Client: The target is a bacterial HTH arsR-type domain-containing protein: MPELDPIIHAPNRLRICAMLATSAELDFRLLKAQLDVSDSVLSKQLKALEDANYIEAKKRSYNGRPRTWVSLTDLGQLAFNNHVAALKSIINND

The starting nanobody, numbered sequentially like the target, is: QVQLQESGGGLVQAGGSLRLSCAASGTDLSKKTVGWYRQAPGKEREFVATILTSGGAVYADSVKGRFTISRDNAKNTVYLQMNSLKPEDTAVYYCAVYKRGKRDPDYWGQGTQVTVSS

Structure prediction before any mutation:
């Protein structure tokens, strides 16, 4: 039985991974707006994902302003897919 | 300077087991994501397994249930226990270490040959 991923299985980190799985790349401001959290809360969630190599964050200039862009790594995508399978297994086994 | 040394490879019959080791110097493996990759002749290097700093593991579908990655922090060593080996597991196995927040591993060992005979 696949096990839940404790890094992904947190409310905000699950939402971050789900958003990134459907989009190639999202900027920090969009993630913050969708999650409705402070900068510090979002930064903490992204740090946990970065520490696991599940995401990559790159700074790029946009209209003369620095922006942080976030994407899933191949490892992150695989871990998210496994986590979703584990959730489905738990739900279906009941 | 980061140095990774794999060991434990060899020739084994199908259905057999091997345990690979990756000993590190110049980096603390307890603070890094560590992975195993493999490359068969004429094929691209492919992902096998990773172990996260949290102790969680991620496996390729082809090895789930047969391979187990683990870490011994006191020895600064990561292991790959390979059970129920198949001829298609024949490859050079590489230990790899990620830097924080990187998409791909930054450091690689020299590799250890695993050959599974039918």
């Amino acid at each position: 039985m696949p096990e839940l991923d404790p890094i992904i299985h947190a409310p905000n980190r699950l939402r971050i991974c789900a958003m990134l799985a459907t989009s190639a790349e999202l900027d920090f401001r969009l993630l913050k707006a969708q999650l409705d959290v402070s900068d510090s809360v979002l930064s903490k969630q992204l740090k946990a994902l970065e520490d696991a190599n599940y995401i990559e964050a790159k700074k790029r200039s946009y209209n003369g302003r620095p922006r942080t862009w976030v994407s899933l790594t191949d490892l992150g995508q695989l871990a998210f897919n496994n986590h979703v399978a584990a959730l489905k297994s738990i739900i279906n086994n009941d | 300077q980061v140095q990774l040394q794999e060991s434990g490879g060899g020739l084994v019959q199908a259905g057999g087991s091997l345990r690979l080791s990756c000993a590190a110097s110049g980096t603390d493996l307890s603070k890094k994501t560590v992975g195993w990759y493999r490359q068969a002749p004429g094929k691209e290097r492919e992902f096998v397994a990773t172990i996260l700093t949290s102790g969680g593991a991620v496996y390729a579908d082809s090895v789930k249930g047969r391979f187990t990655i683990s870490r011994d922090n006191a020895k600064n060593t990561v292991y790959l226990q390979m059970n129920s080996l198949k001829p298609e597991d024949t490859a050079v196995y590489y230990c790899a270490v990620y830097k924080r927040g990187k998409r791909d591993p930054d450091y690689w060992g020299q590799g250890t040959q695993v050959t599974v005979s039918s």

Consultant: All structures and binding effects discussed here are computed, not measured.

Client: The first trial makes G101→R and K102→N in the binder's CDR3, where the backbone hydrogen-bonds to target E50 and N53. Does this hurt binding?

Consultant: Yes, predicted binding is far worse. No reliable pose emerges, so the cause is uncertain, though the loop may need glycine's flexibility. The starting design remains the incumbent.

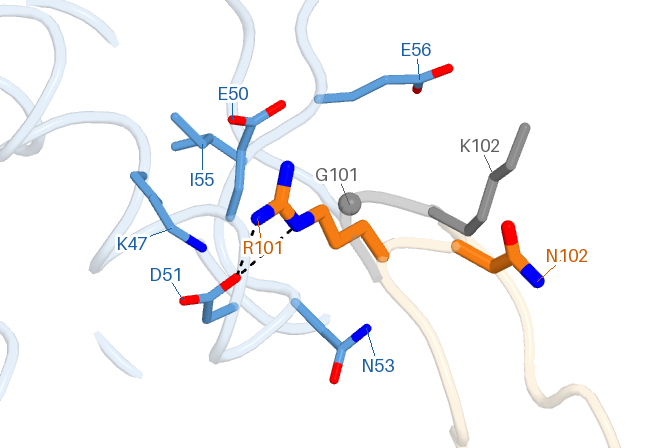
G101→R and K102→N near target E50 and N53, with old side chains gray, new ones orange and target residues blue. Only one of the repeated predictions is pictured each time, with dashes for its possible hydrogen bonds; the discussion ignores those that don't recur across predictions.

Client: Next come T50→I in CDR2, which rests against target L75, and Y98→N in CDR3, which rests against target N53. Variant and incumbent bind about equally: true or false?

Consultant: False; the variant is predicted to bind far worse and is dropped. Its pose is again too uncertain to show which replacement is responsible.

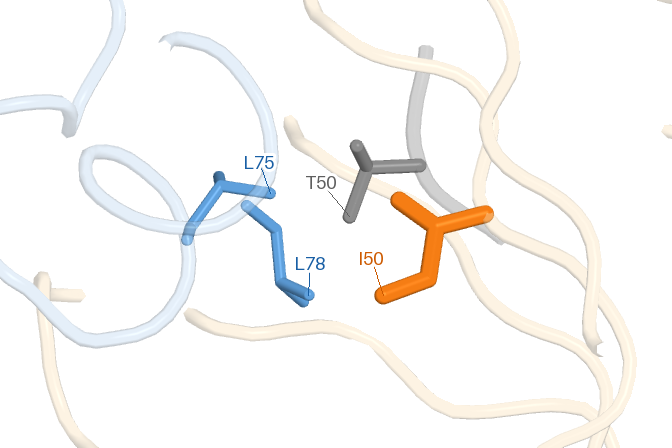
T50→I beside target L75 and L78.

Client: Would K32→H in CDR1 with G56→H in CDR2 mature affinity? Neither old residue has a steady target contact.

Consultant: Yes, predicted affinity rises, and this becomes the incumbent. H32 stays unengaged, while H56 hydrogen-bonds to target D5 and lies against D5 and P6. Reaching the target's N-terminal loop plausibly helps, although the replacements are not separated.

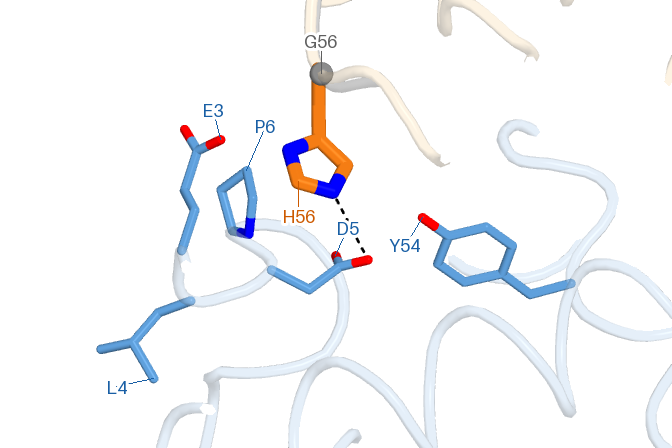
G56→H beside target D5 and P6.

Client: T33 in CDR1 hydrogen-bonds to target N53. Does T33→N make a better or a worse binder?

Consultant: A better one, by prediction, so it is carried forward. N33 keeps that bond and adds others to the backbone of target D51 and A52, probably because its amide reaches farther than threonine's hydroxyl. Binder V58 also gains contact with target Y54.

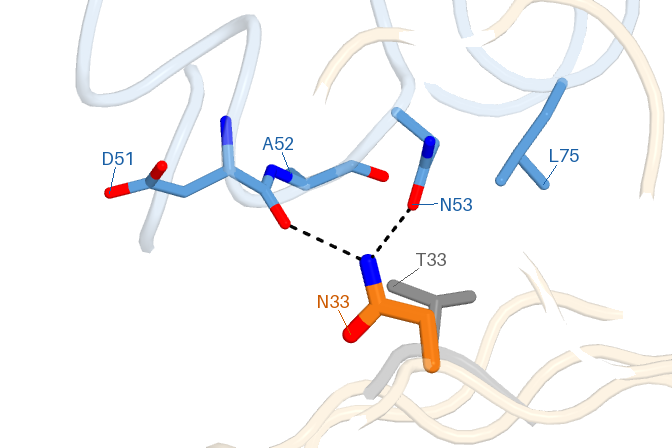
T33→N beside target D51, A52 and N53.

Client: Does Y59→H with Y98→K hurt binding? Y59, in CDR2, has a backbone hydrogen bond to target N82, and Y98 touches target N53.

Consultant: Yes, modelled binding weakens, and the incumbent stays. K98 still meets N53, but H59 only grazes target L78 and N82, and binder V58 loses target Y54 and A79. Either replacement could be loosening the fit.

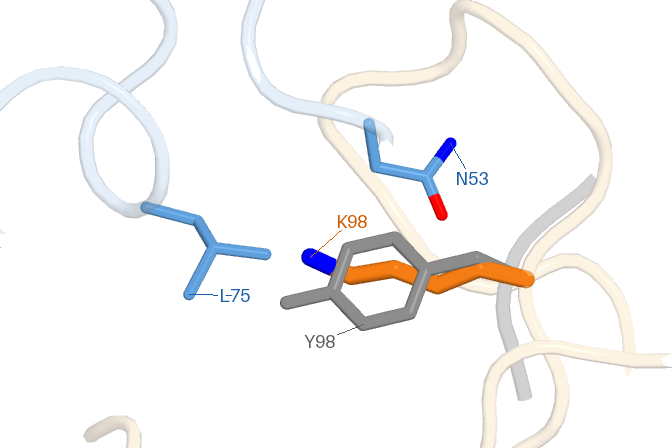
Y98→K beside target N53 and L75.

Client: H56 contacts target D5 and P6, while D104 and D106 in CDR3 have no steady partners. With H56→F, D104→N and D106→S, binding is about equal: true or false?

Consultant: False; predicted binding improves, and all three enter the incumbent. F56 gives up the hydrogen bond but spreads across target E3, L4, D5 and P6. N104 and S106 remain unengaged. The broader packing may explain the gain, but so might shedding two negative charges facing an acid-rich site.

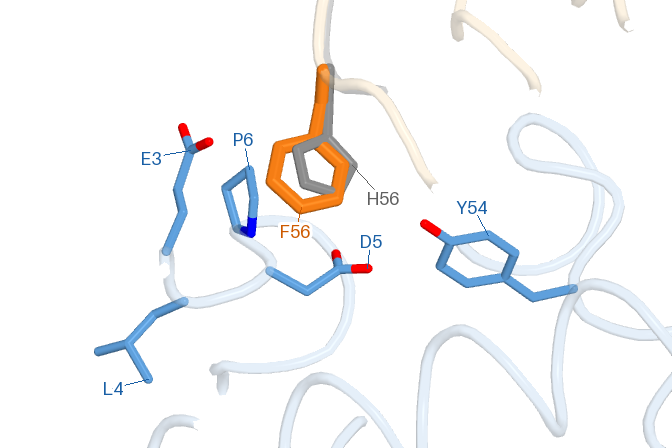
H56→F beside target E3, L4, D5 and P6.

Client: R100 in CDR3 forms salt bridges with target E50 and D51. Would R100→S mature affinity?

Consultant: No, predicted affinity stays flat, so R100 is retained. Serine hydrogen-bonds to D51, and binder R103 loses its backbone bond to target E56. The salt bridges may be worth little because water competes for those charges.

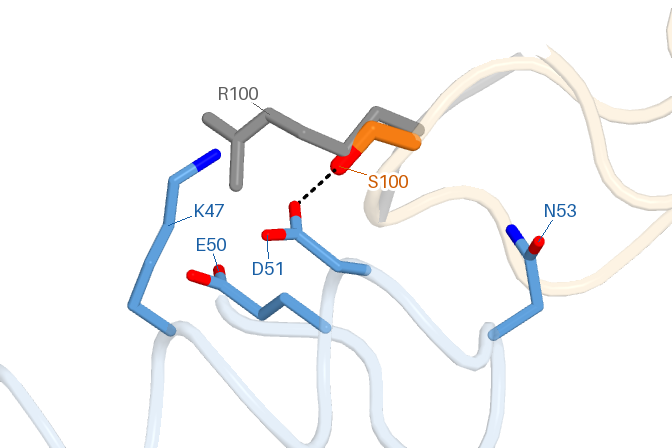
R100→S beside target E50 and D51.

Client: N33 bonds to target D51, A52 and N53. Is the binder better or worse with N33→H?

Consultant: Worse in the prediction, so N33 stays. Histidine keeps the D51 backbone bond but merely presses against A52 and N53. Binder G101 gains a bond to N53, while binder L52, V58 and R103 each lose a contact. The ring seems unable to reproduce the amide's bonding geometry.

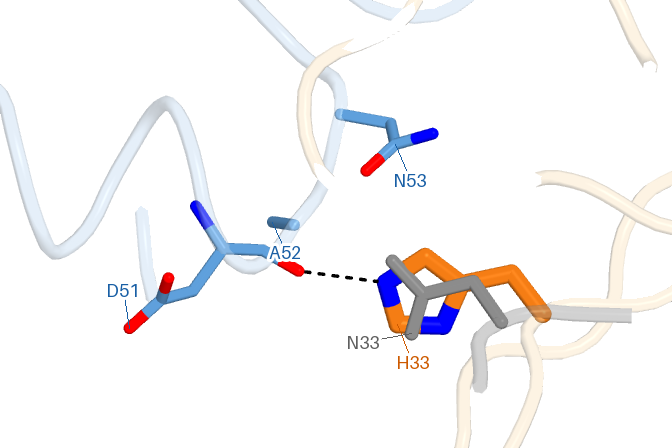
N33→H beside target D51, A52 and N53.

Client: Does N33→G with T50→L hurt binding? That replaces the same amide and the threonine against target L75.

Consultant: Yes, computed binding falls sharply, and both are discarded. G33 has no steady contact. L50 still touches L75, but binder L52 and V58 both lose target Y54, and V58 loses A79 too. Missing hydrogen bonds and crowding by leucine could each contribute.

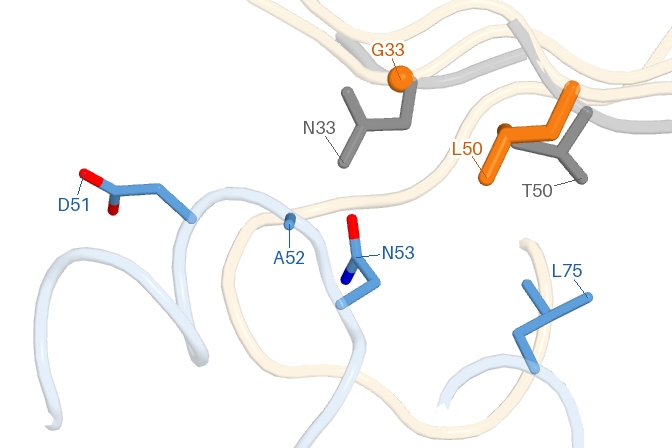
N33→G and T50→L near target D51, A52, N53 and L75.

Client: F56 covers target E3 through P6, and K102's backbone bonds to target N53. After F56→L and K102→E, binding is about equal: true or false?

Consultant: False; the variant is expected to bind worse and is set aside. L56 touches only target P6 and I7. E102 keeps the backbone bond but brings negative charge toward an acidic surface, so either replacement may be costly.

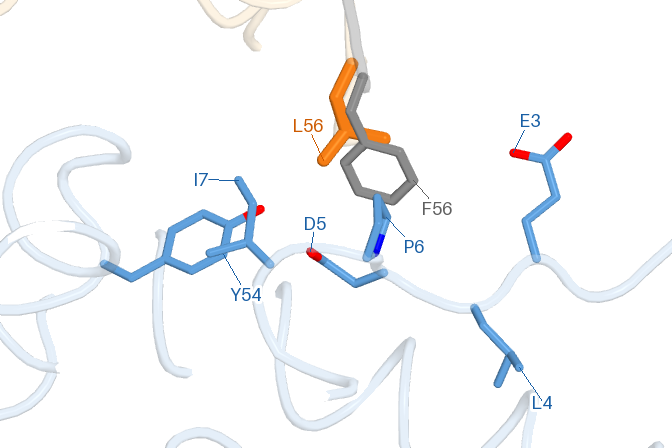
F56→L beside target E3 through I7.

Client: Would F56→N with V58→A mature affinity? F56 lies along the target's N-terminal loop, and V58, in CDR2, sits against target Y54, L75, L78 and A79.

Consultant: No, predicted affinity erodes, and the incumbent holds. N56 bonds to the backbone of target E3 and L4, but A58 only brushes L78. The pose shifts, rearranging other contacts. The new polar bonds apparently cannot repay the lost nonpolar packing.

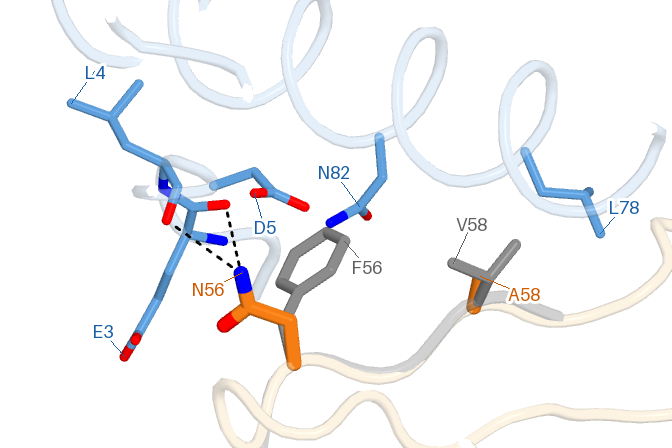
F56→N and V58→A near target E3, L4 and L78, with the old binder laid onto the new pose.

Client: Y98 now touches target N53 and L75. R103, in CDR3, forms a salt bridge with target E56, hydrogen-bonds to S71 and L72, and touches T73. Do Y98→N and R103→K make a better or a worse binder?

Consultant: A worse one, as modelled, so neither is kept. N98 loses L75, and K103 only rests against E56 and T73. Binder N33 also loses its bond to target A52. These losses may matter, but their shares are unresolved.

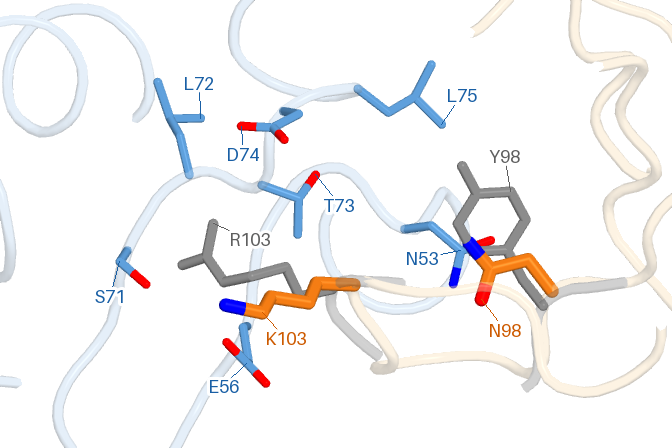
R103→K and Y98→N near target N53, E56, T73 and L75.

Client: Does restoring earlier residues through H32→K, N33→T and F56→H hurt binding? H32 has no steady partner, N33 bonds to target D51 through N53, and F56 covers target E3 through P6.

Consultant: Yes, predicted binding drops, and the incumbent stands. K32 is unengaged, T33 bonds only to N53, and H56 returns to D5 and P6. Since asparagine alone helps at 33, its removal probably explains at least part.

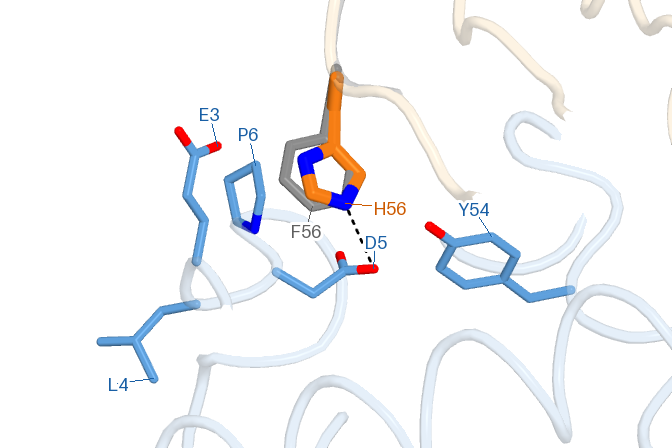
F56→H beside target E3, L4, D5 and P6.

Client: In the incumbent, Y59 only grazes target L78 and N82. With Y59→F, binding is about equal: true or false?

Consultant: True, the predictions are about equal, and Y59 stays. F59 makes a backbone bond to N82, and tyrosine's hydroxyl appears dispensable.

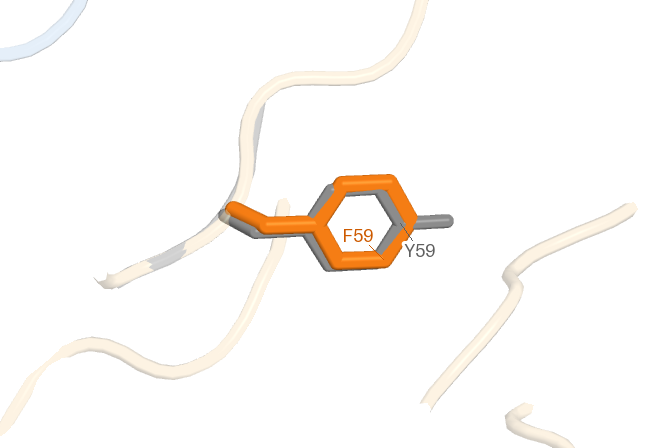
Y59→F, with no target residue close enough to be drawn.

Client: Would Y59→F together with G101→L mature affinity? Y59 is peripheral, and G101 bonds backbone to backbone with target E50.

Consultant: No, computed affinity declines, and the pair is rejected. L101 leans on E50 without that bond, and binder R100 and R103 each lose a contact. Because Y59→F alone is neutral, leucine is the likely cause, perhaps by distorting the loop.

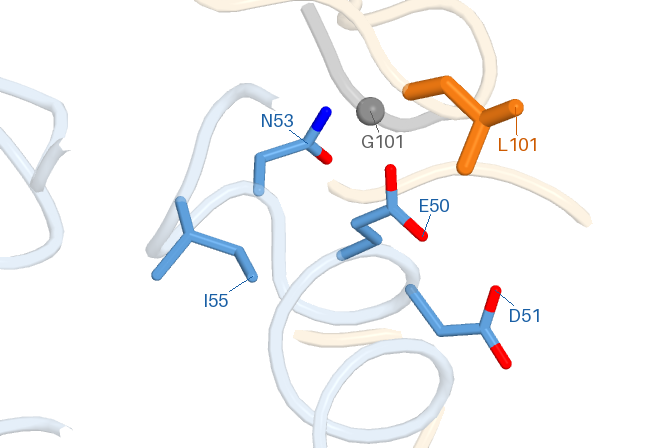
G101→L beside target E50, D51 and N53.

Client: R103 engages target E56, S71, L72 and T73. Is the binder better or worse with R103→N?

Consultant: Neither; predicted binding is comparable, and R103 remains. Asparagine keeps T73 and hydrogen-bonds to the side chain and backbone of target D74. These new bonds may offset the lost ones.

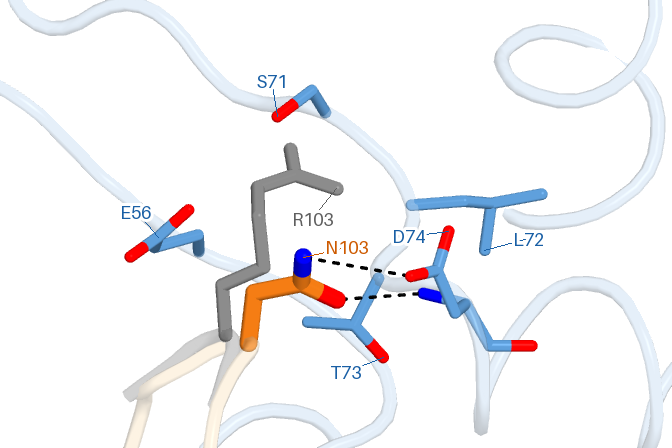
R103→N beside target E56, T73 and D74.

Client: Do V58→E, Y59→N and Y98→F hurt binding? V58 sits against target Y54, L75, L78 and A79, Y59 grazes target L78 and N82, and Y98 touches target N53 and L75.

Consultant: Yes, modelled binding is weaker, and none is adopted. F98 preserves both contacts, and N59 just brushes N82. E58 bonds to N82 but leaves the nonpolar patch and sits near the like charge of target D5, making it the likeliest cause.

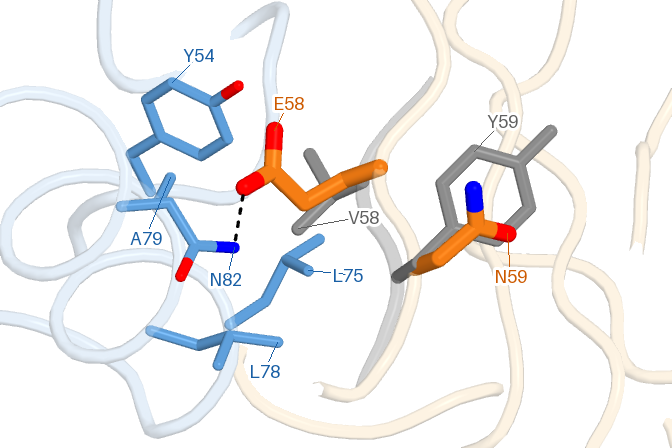
V58→E and Y59→N near target Y54, L75, L78, A79 and N82.

Client: Y59→S and G101→I replace the peripheral tyrosine and the glycine bonded to target E50. Binding is about equal: true or false?

Consultant: False; the variant is predicted to bind far worse, so the incumbent stays. S59 makes a backbone bond to target N82, while I101 touches E50 without glycine's bond. A branched side chain may strain this loop, though serine could share the blame.

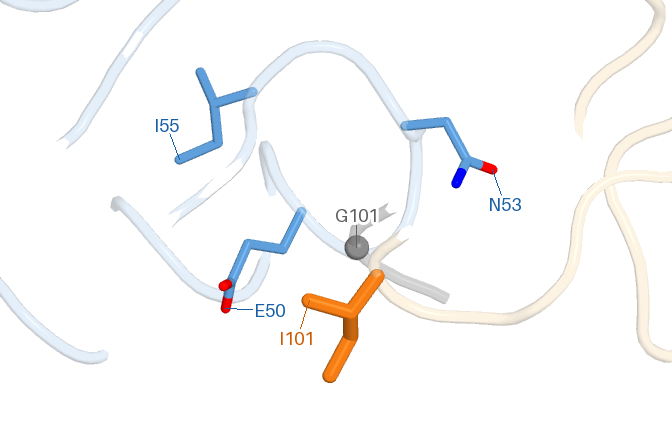
G101→I beside target E50, N53 and I55.

Client: Would Y98→Q, replacing the ring against target N53 and L75, mature affinity?

Consultant: No, predicted affinity erodes, and Y98 is kept. Glutamine holds N53 but loses L75, and binder R103 loses its backbone bond to target E56. This lone replacement suggests that the ring's reach to L75 matters.

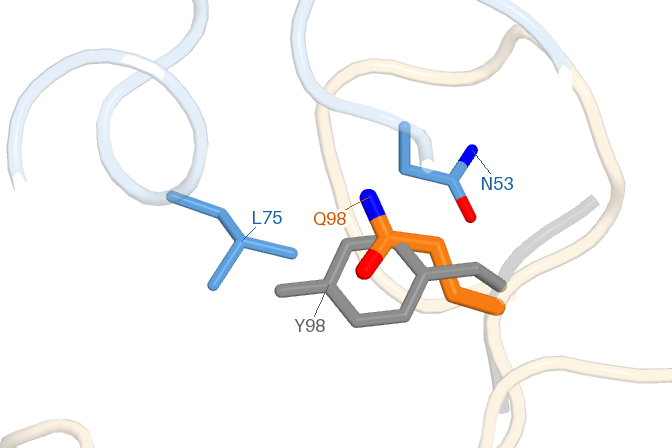
Y98→Q beside target N53 and L75.

Client: Which design is best overall?

Consultant: The incumbent from the sixth trial, carrying K32→H, T33→N, G56→F, D104→N and D106→S. It has a confidently modelled interface and is predicted to bind far better than the start: QVQLQESGGGLVQAGGSLRLSCAASGTDLSKHNVGWYRQAPGKEREFVATILTSGFAVYADSVKGRFTISRDNAKNTVYLQMNSLKPEDTAVYYCAVYKRGKRNPSYWGQGTQVTVSS

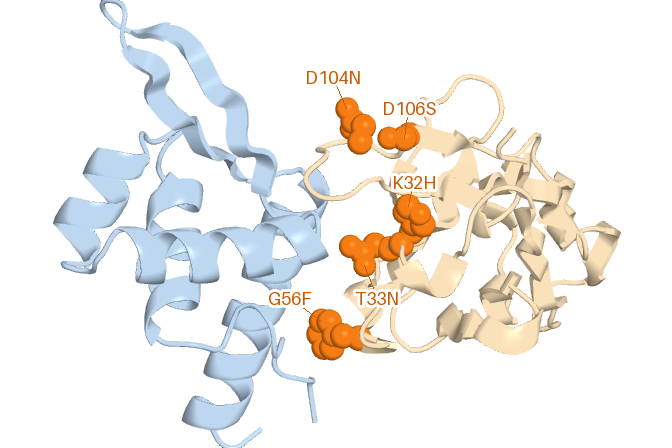
The final complex, with target pale blue, binder pale orange and side chains that differ from the start as orange spheres.

Client: What does this target want from a binder?

Consultant: The predictions favor precise hydrogen bonding to target E50 through N53, supplied by asparagine at binder position 33 and the CDR3 backbone, with glycine at 101. They also favor nonpolar cover for target Y54, L75, L78 and A79, from binder F47, T50, L52, V58 and an aromatic ring at 98. Phenylalanine at 56 appears to suit the target's N-terminal loop, although it is never changed alone. The arginines are more negotiable, since serine at 100 or asparagine at 103 is tolerated.

The predictions argue against threonine or histidine at 33, bulk at 101 and a ringless polar residue at 98. On the weaker evidence of combined replacements, they also disfavor enlarging 50, shrinking or charging 58, and adding negative charge near this acidic surface.